Mutating a minibinder against a bacterial DUF2203 protein

The target is a bacterial protein containing a DUF2203 domain.

Target sequence: MSDEPEDTLEADGELPGRRLYTVAGANALIPHLGRVFDRLDAGRVQIQELVEELASLGVQIGHAVPPPLAADPEVRPLLEVLFEVNEELREVLSELSELGVEIKGLDGLVDVRSRYEGRIVYLCWRRGEPAFTHWHELEAGFPGRAPILEADDFEGTLLV

Its site is a largely helical surface, bordered by loops and a short strand, where hydrophobic side chains lie among polar and charged ones. The binder has 64 residues and three helices.

Starting binder sequence: MKNFTFFEVMEKFYEYVFKDKKDELTDDELLSVSVAEARILLYFWEGENKFSEEEFEELVKEFQ

Predicted starting complex, target first:
Amino acid sequence: MSDEPEDTLEADGELPGRRLYTVAGANALIPHLGRVFDRLDAGRVQIQELVEELASLGVQIGHAVPPPLAADPEVRPLLEVLFEVNEELREVLSELSELGVEIKGLDGLVDVRSRYEGRIVYLCWRRGEPAFTHWHELEAGFPGRAPILEADDFEGTLLV
Amino acid sequence: MKNFTFFEVMEKFYEYVFKDKKDELTDDELLSVSVAEARILLYFWEGENKFSEEEFEELVKEFQ
């Protein structure tokens, strides 16, 4: 009885970051990944605009906002919007992390783990590609990726 | 020199900012750090998509 049902405490100590994907399973993520990167792009623009507006009001970029300034009626609503945007982006990125999706670059590089020839590897996707068509060893990175020649060679885990 | 991912930097930032807080943070306290969080996010977009330990330490000093 190696694991108890109360291992639902995995939210406290252990995450299922070891999920393995088949090629088909990874491809099923692509519409969601596209929406994630679209939201990240929009969030970048939102943050840039808010930071510029805050700077015009004297809010120093990269520092904690002093309490009197954070209470200023012209500043505080902007900080509230900025907080909401930050929270939304964190939630989006956290969701991907819980699915075992590794964003290797905010410009659109994604890896997910799979099993190939008895070892763990990455299935590799770049934003704009219609499918996961390449893989690489854990240490090789994007420059070392090779084409997937037979999708059925890549094994995943079942989620229940 | 070690480079951190976005998730690792955000976790370290929250740990540093809140490590000595005994009570729950007020809304004002959370709002006051929002610009620093936005800077971290923009840095990853405009930078090399990584964050060195030295860069993190400098960011944290500026947060004071």
């Amino acid at each position: 009885m190696s694991d108890e049902p109360e291992d639902t405490l995995e939210a406290d100590g252990e995450l299922p970051g070891r999920r393995l994907y088949t090629v088909a399973g990874a491809n099923a993520l692509i519409p969601h990944l596209g929406r994630v990167f679209d939201r990240l792009d929009a969030g970048r623009v939102q943050i840039q605009e808010l930071v510029e507006e805050l700077a015009s009001l004297g809010v120093q970029i990269g520092h904690a906002v002093p309490p009197p300034l954070a209470a200023d009626p012209e500043v505080r609503p902007l900080l509230e919007v900025l907080f909401e945007v930050n929270e939304e982006l964190r939630e989006v990125l956290s969701e991907l992390s819980e699915l075992g999706v590794e964003i290797k670059g905010l410009d659109g590089l994604v890896d997910v783990r799979s099993r190939y020839e008895g070892r763990i590897v990455y299935l590799c996707w770049r934003r704009g590609e219609p499918a996961f068509t390449h893989w690489h060893e854990l240490e090789a990175g994007f420059p070392g990726r090779a084409p997937i020649l037979e999708a059925d060679d890549f094994e995943g885990t079942l989620l229940v | 020199m070690k480079n951190f991912t976005f998730f690792e930097v955000m976790e370290k930032f929250y740990e540093y900012v809140f490590k000595d807080k005994k009570d729950e943070l007020t809304d004002d306290e959370l709002l006051s750090v929002s610009v620093a969080e936005a800077r971290i996010l923009l840095y990853f977009w405009e930078g090399e998509n990584k964050f060195s330990e030295e860069e993190f330490e400098e960011l944290v000093k500026e947060f004071q």

At the outset, binder helix 2 makes most of the contacts, running from target R76 past F83 and N86 to I47 and L106, while helix 1 meets target R90, L93 and S97. All structures and binding outcomes here are computed predictions, and none comes from an assay. Each design is made from the best one so far, called the incumbent, and compared with it.

1. F63L, in binder helix 3, leaves predicted affinity about the same. The phenylalanine only grazes target A64, and the leucine finds no lasting partner. Binder E62 also loses its contact with target H63, suggesting that this edge contributes little. The starting design remains the incumbent.

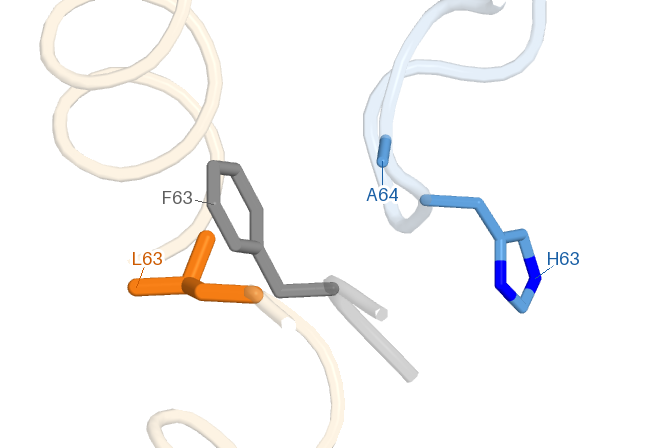
F63L near target H63 and A64, with the old side chain gray, the new one orange and target residues blue. In every panel, a dashed line is a polar contact in that particular model; a bond that most other predictions lack is treated as absent in the text.

2. F7Y in helix 1 and E37Q in helix 2 are together computed to be neutral. The ring at position 7 keeps target S97 and trades L93 for E102. Binder Q37 still rests against target N86, but lacks the glutamate's hydrogen bond to it and the salt bridge to target R90. A gain may offset a loss, or neither may matter much. The pair is dropped.

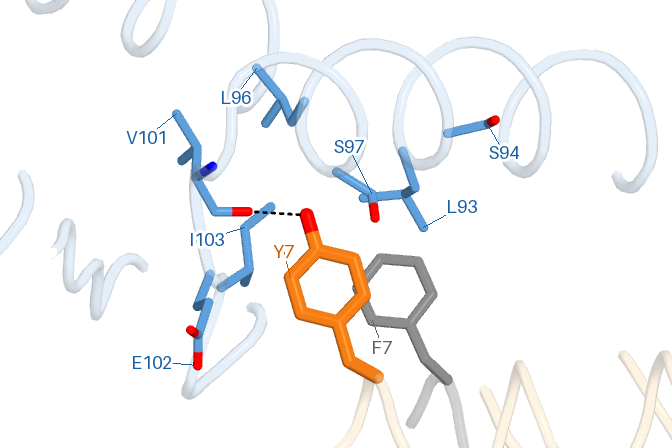
F7Y among target L93, S97, E102 and I103.

3. A38R, in helix 2, is predicted to destabilize the complex. The alanine sits against target L82, whereas the arginine design cannot be placed reliably on the target. A long, charged side chain probably suits this hydrophobic spot poorly, and the incumbent stands.

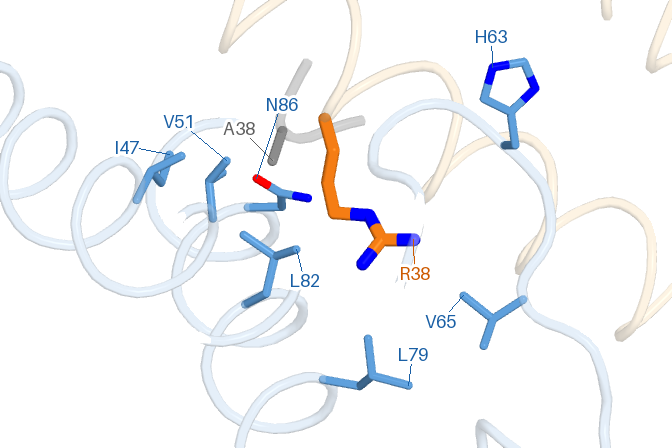
A38R with target I47, V51, L82 and N86.

4. A38K also lowers predicted affinity and is discarded. Again no dependable bound arrangement emerges, so there are no new contacts to read. Lysine and arginine share a positive charge, and the likely cost is stripping water from that charge beside target L82.

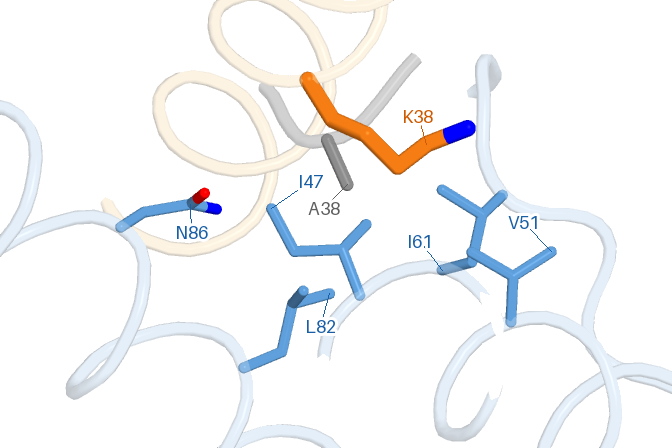
A38K with target I47, V51, I61 and L82.

5. V35G, in helix 2, makes no clear difference to predicted affinity. Valine leans on target I61, while glycine merely brushes I61, G62 and L82. Elsewhere, binder F7 shifts from target S97 to S94, binder F63 replaces E62 against target H63, and binder Y14 stops packing against target R90. The valine's contact seems dispensable, but the incumbent is retained.

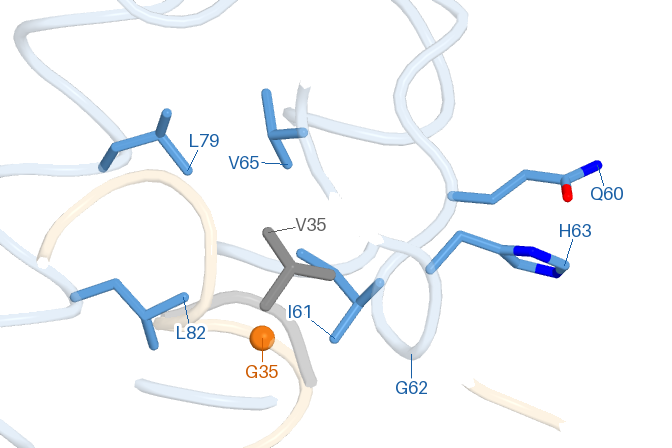
V35G beside target I61, G62 and L82.

6. S34L with E37V, both in helix 2, is computed to be unfavorable. In the incumbent, S34 nestles against target L82 and F83, and E37 bonds to target N86 and R90. The mutant has no trustworthy placement. Crowding by leucine or loss of the glutamate's polar bonds could be responsible, and neither mutation is kept.

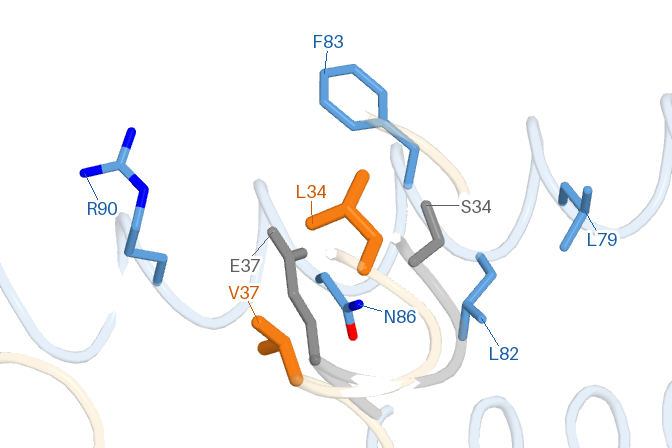
S34L and E37V facing target L82, F83, N86 and R90.

7. L31F, early in helix 2, is predicted to stabilize the complex greatly. Phenylalanine touches the same target residues as leucine, R76, L79 and E80, but its broad, flat ring plausibly covers their nonpolar portions better. Nearby, binder S32 gains contact with target A64 and a hydrogen bond to the backbone of target V65, and binder D27 takes over from D28 in the salt bridge to target R76. This design becomes the incumbent.

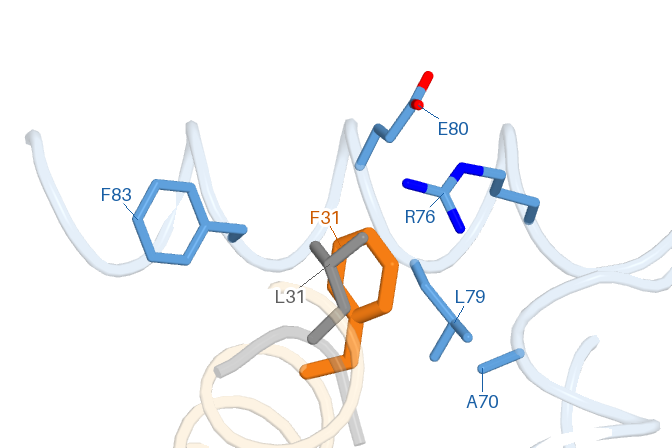
L31F among target R76, L79, E80 and F83.

8. With L41F in helix 2 and E62R in helix 3, predicted affinity is essentially unchanged. Binder F41 presses on target I47 and L89, which leucine only skims. Binder R62 stays against target H63, its backbone hydrogen bond moving to target A64. However, binder Y14 loses its hydrogen bond to target R90, and binder S34 its contact with target F83. These losses may cancel the gains, and the pair is set aside.

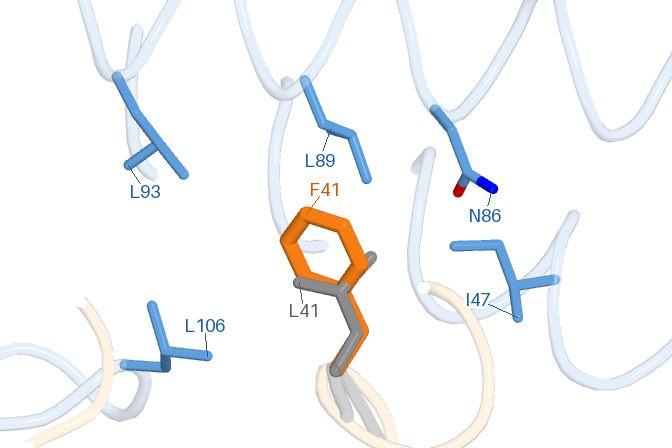
L41F near target I47, N86, L89 and L106.

9. R39H, in helix 2, is computed to be neutral. Histidine keeps the arginine's contact with target G62 and adds I61 in the same loop. The position apparently has no need for a long, positive side chain, though R39 stays in the incumbent.

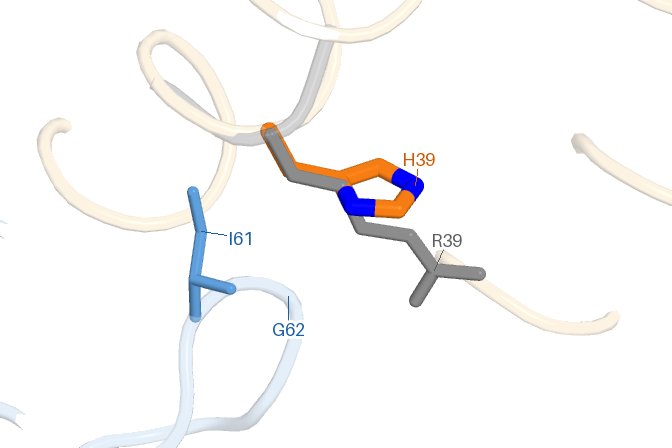
R39H beside target I61 and G62.

10. F31R gives lower predicted affinity. Of the ring's three packing partners, arginine retains only target L79, and it brings a positive charge close to target R76. The salt bridge from binder D27 and both interactions of binder S32 disappear. Repulsion probably compounds the lost packing, so F31 stays.

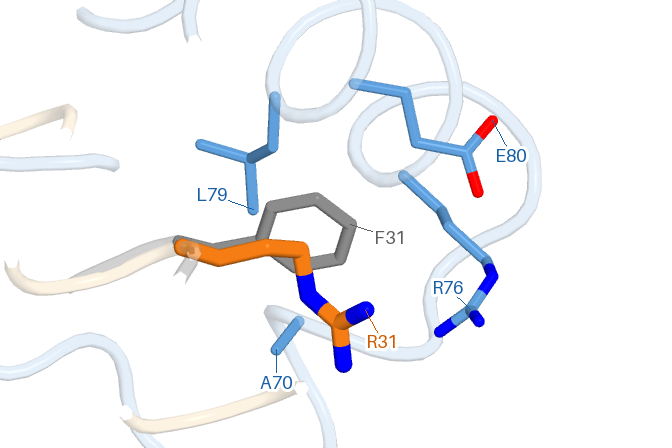
F31R among target R76, L79 and E80.

11. F44Y, late in helix 2, is predicted to destabilize the complex and is rejected. Either ring lies against target L106, and binder F63 even gains contacts with target H63 and A64. The contacts do not explain this result.

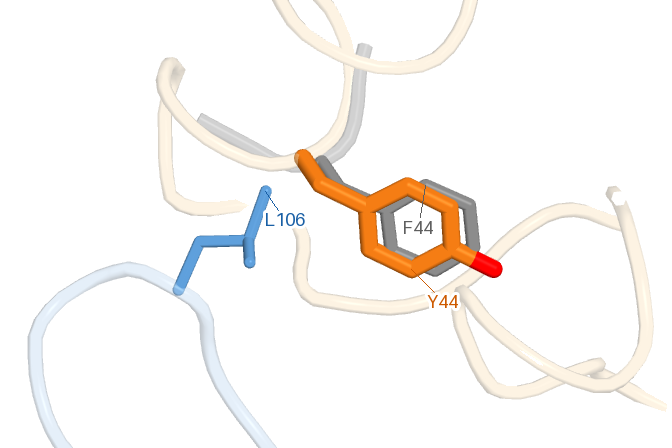
F44Y next to target L106.

12. F31Q and F44M together are computed to be unfavorable. Binder Q31 holds target L79 but lets go of R76 and E80, while binder M44 hardly reaches target L106. Binder F7 regains target S97. Both mutations swap a rigid ring for a flexible chain with thinner contact, so either could account for the decline. The incumbent stands.

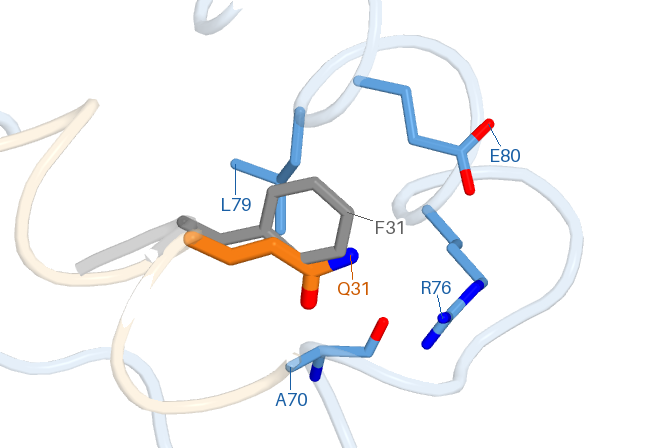
F31Q among target R76, L79 and E80.

13. L30K with A38I, both in helix 2, raises predicted affinity. Binder K30 gives up the leucine's contact with target F83, but I38 extends beyond the alanine's partner, target L82, to F83 and N86. Binder F31 and V35 also settle against target F83, while binder D27 and F31 leave target R76 and binder Y14 loses its hydrogen bond to target R90. Isoleucine plausibly fills space without the charge of arginine or lysine, although its effect is not separated from that of L30K. Both mutations enter the incumbent.

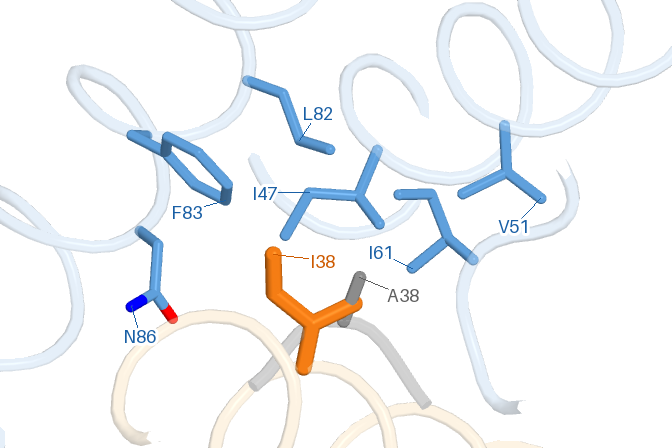
A38I with target I47, L82, F83 and N86.

14. F6R and Y14W, both in helix 1, are predicted to destabilize the complex severely. Binder F6 lies against target L93 and L106, whereas arginine makes only glancing contact with L106. Binder W14 meets target R90 more fully than tyrosine does, and binder E11 gains a hydrogen bond to target S97. Losing a ring from a hydrophobic patch is the likelier cause, but the tryptophan cannot be cleared. Both are dropped.

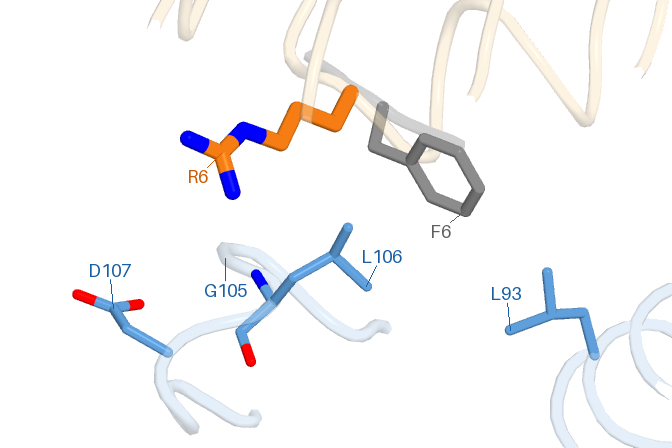
F6R near target L93, G105 and L106.

15. F7Y, this time alone, is computed to be favorable and joins the incumbent. Tyrosine leaves target L93 and S97, lies along E102 and K104, and forms a backbone-to-backbone hydrogen bond with target I103. Binder F6 adds a similar bond to target K104 and contact with I103, and binder T5 also meets target K104. This pairing with the target's strand probably supplies the gain. Design 2 includes the same mutation without predicted benefit, so its value seems to depend on context, either the accompanying E37Q or the mutations adopted since.

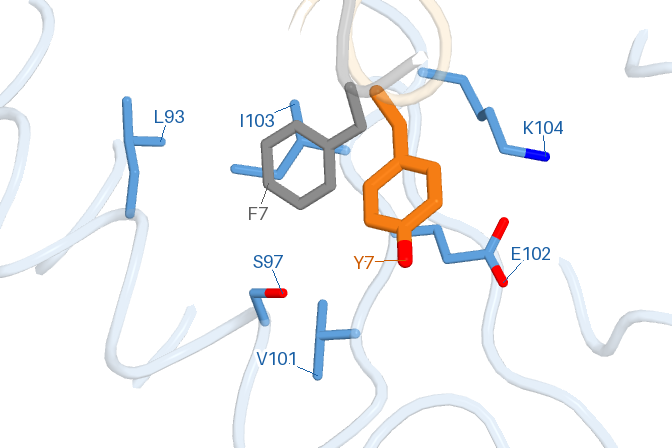
F7Y with target S97, E102, I103 and K104.

16. S34A in helix 2 and E48A in the following loop leave predicted affinity about level. Binder A34 keeps target F83 but cannot make the serine's hydrogen bond to target R90, which appears expendable. Position 48 has no persistent target contact in either form. Neither mutation is adopted.

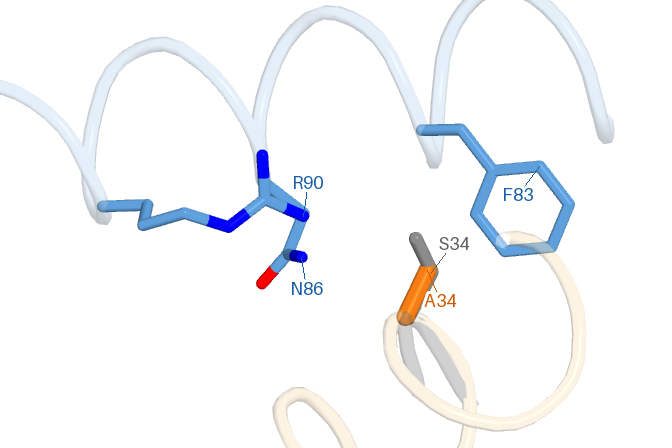
S34A facing target F83, N86 and R90.

The best design overall is design 15, which carries F7Y, L30K, L31F and A38I. Its predicted affinity is far higher than that of the starting binder, and its interface is modelled with confidence.

Final binder sequence: MKNFTFYEVMEKFYEYVFKDKKDELTDDEKFSVSVAEIRILLYFWEGENKFSEEEFEELVKEFQ

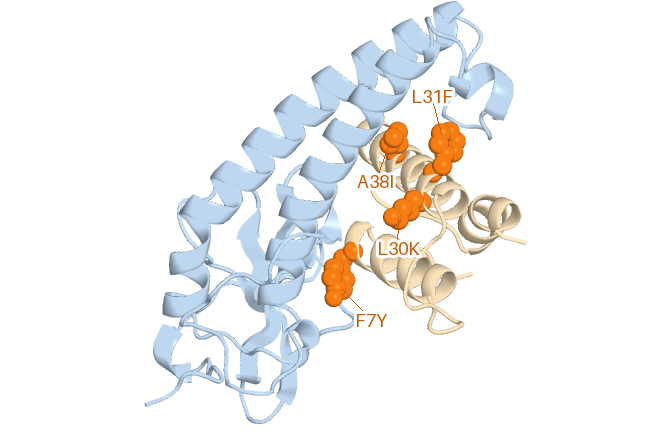
The final complex, with the target pale blue, the binder pale orange and the side chains that differ from the start as orange spheres.

Against this target, the predictions favor a hydrophobic face on binder helix 2 gathered around target F83. Phenylalanine at position 31 gives the largest predicted gain and ends up against target V65 and F83. Position 38 suits a nonpolar side chain, with isoleucine favored in the company of K30. Farther along, binder F44 meets target L106, and binder W45, never varied, spans target R44, I47, L89 and L106. Binder E37 supplies polar bonds to target N86 and R90, though their worth is not tested alone. On helix 1, the predictions favor aromatic F6 and Y7, with their backbones bonded to the target strand at I103 and K104.

They disfavor positive charge at binder positions 31 and 38 and tyrosine at 44, along with the pairs F6R and Y14W, S34L and E37V, and F31Q and F44M. The mutations tried at binder positions 35, 39, 41, 48, 62 and 63, some only in pairs, make little predicted difference.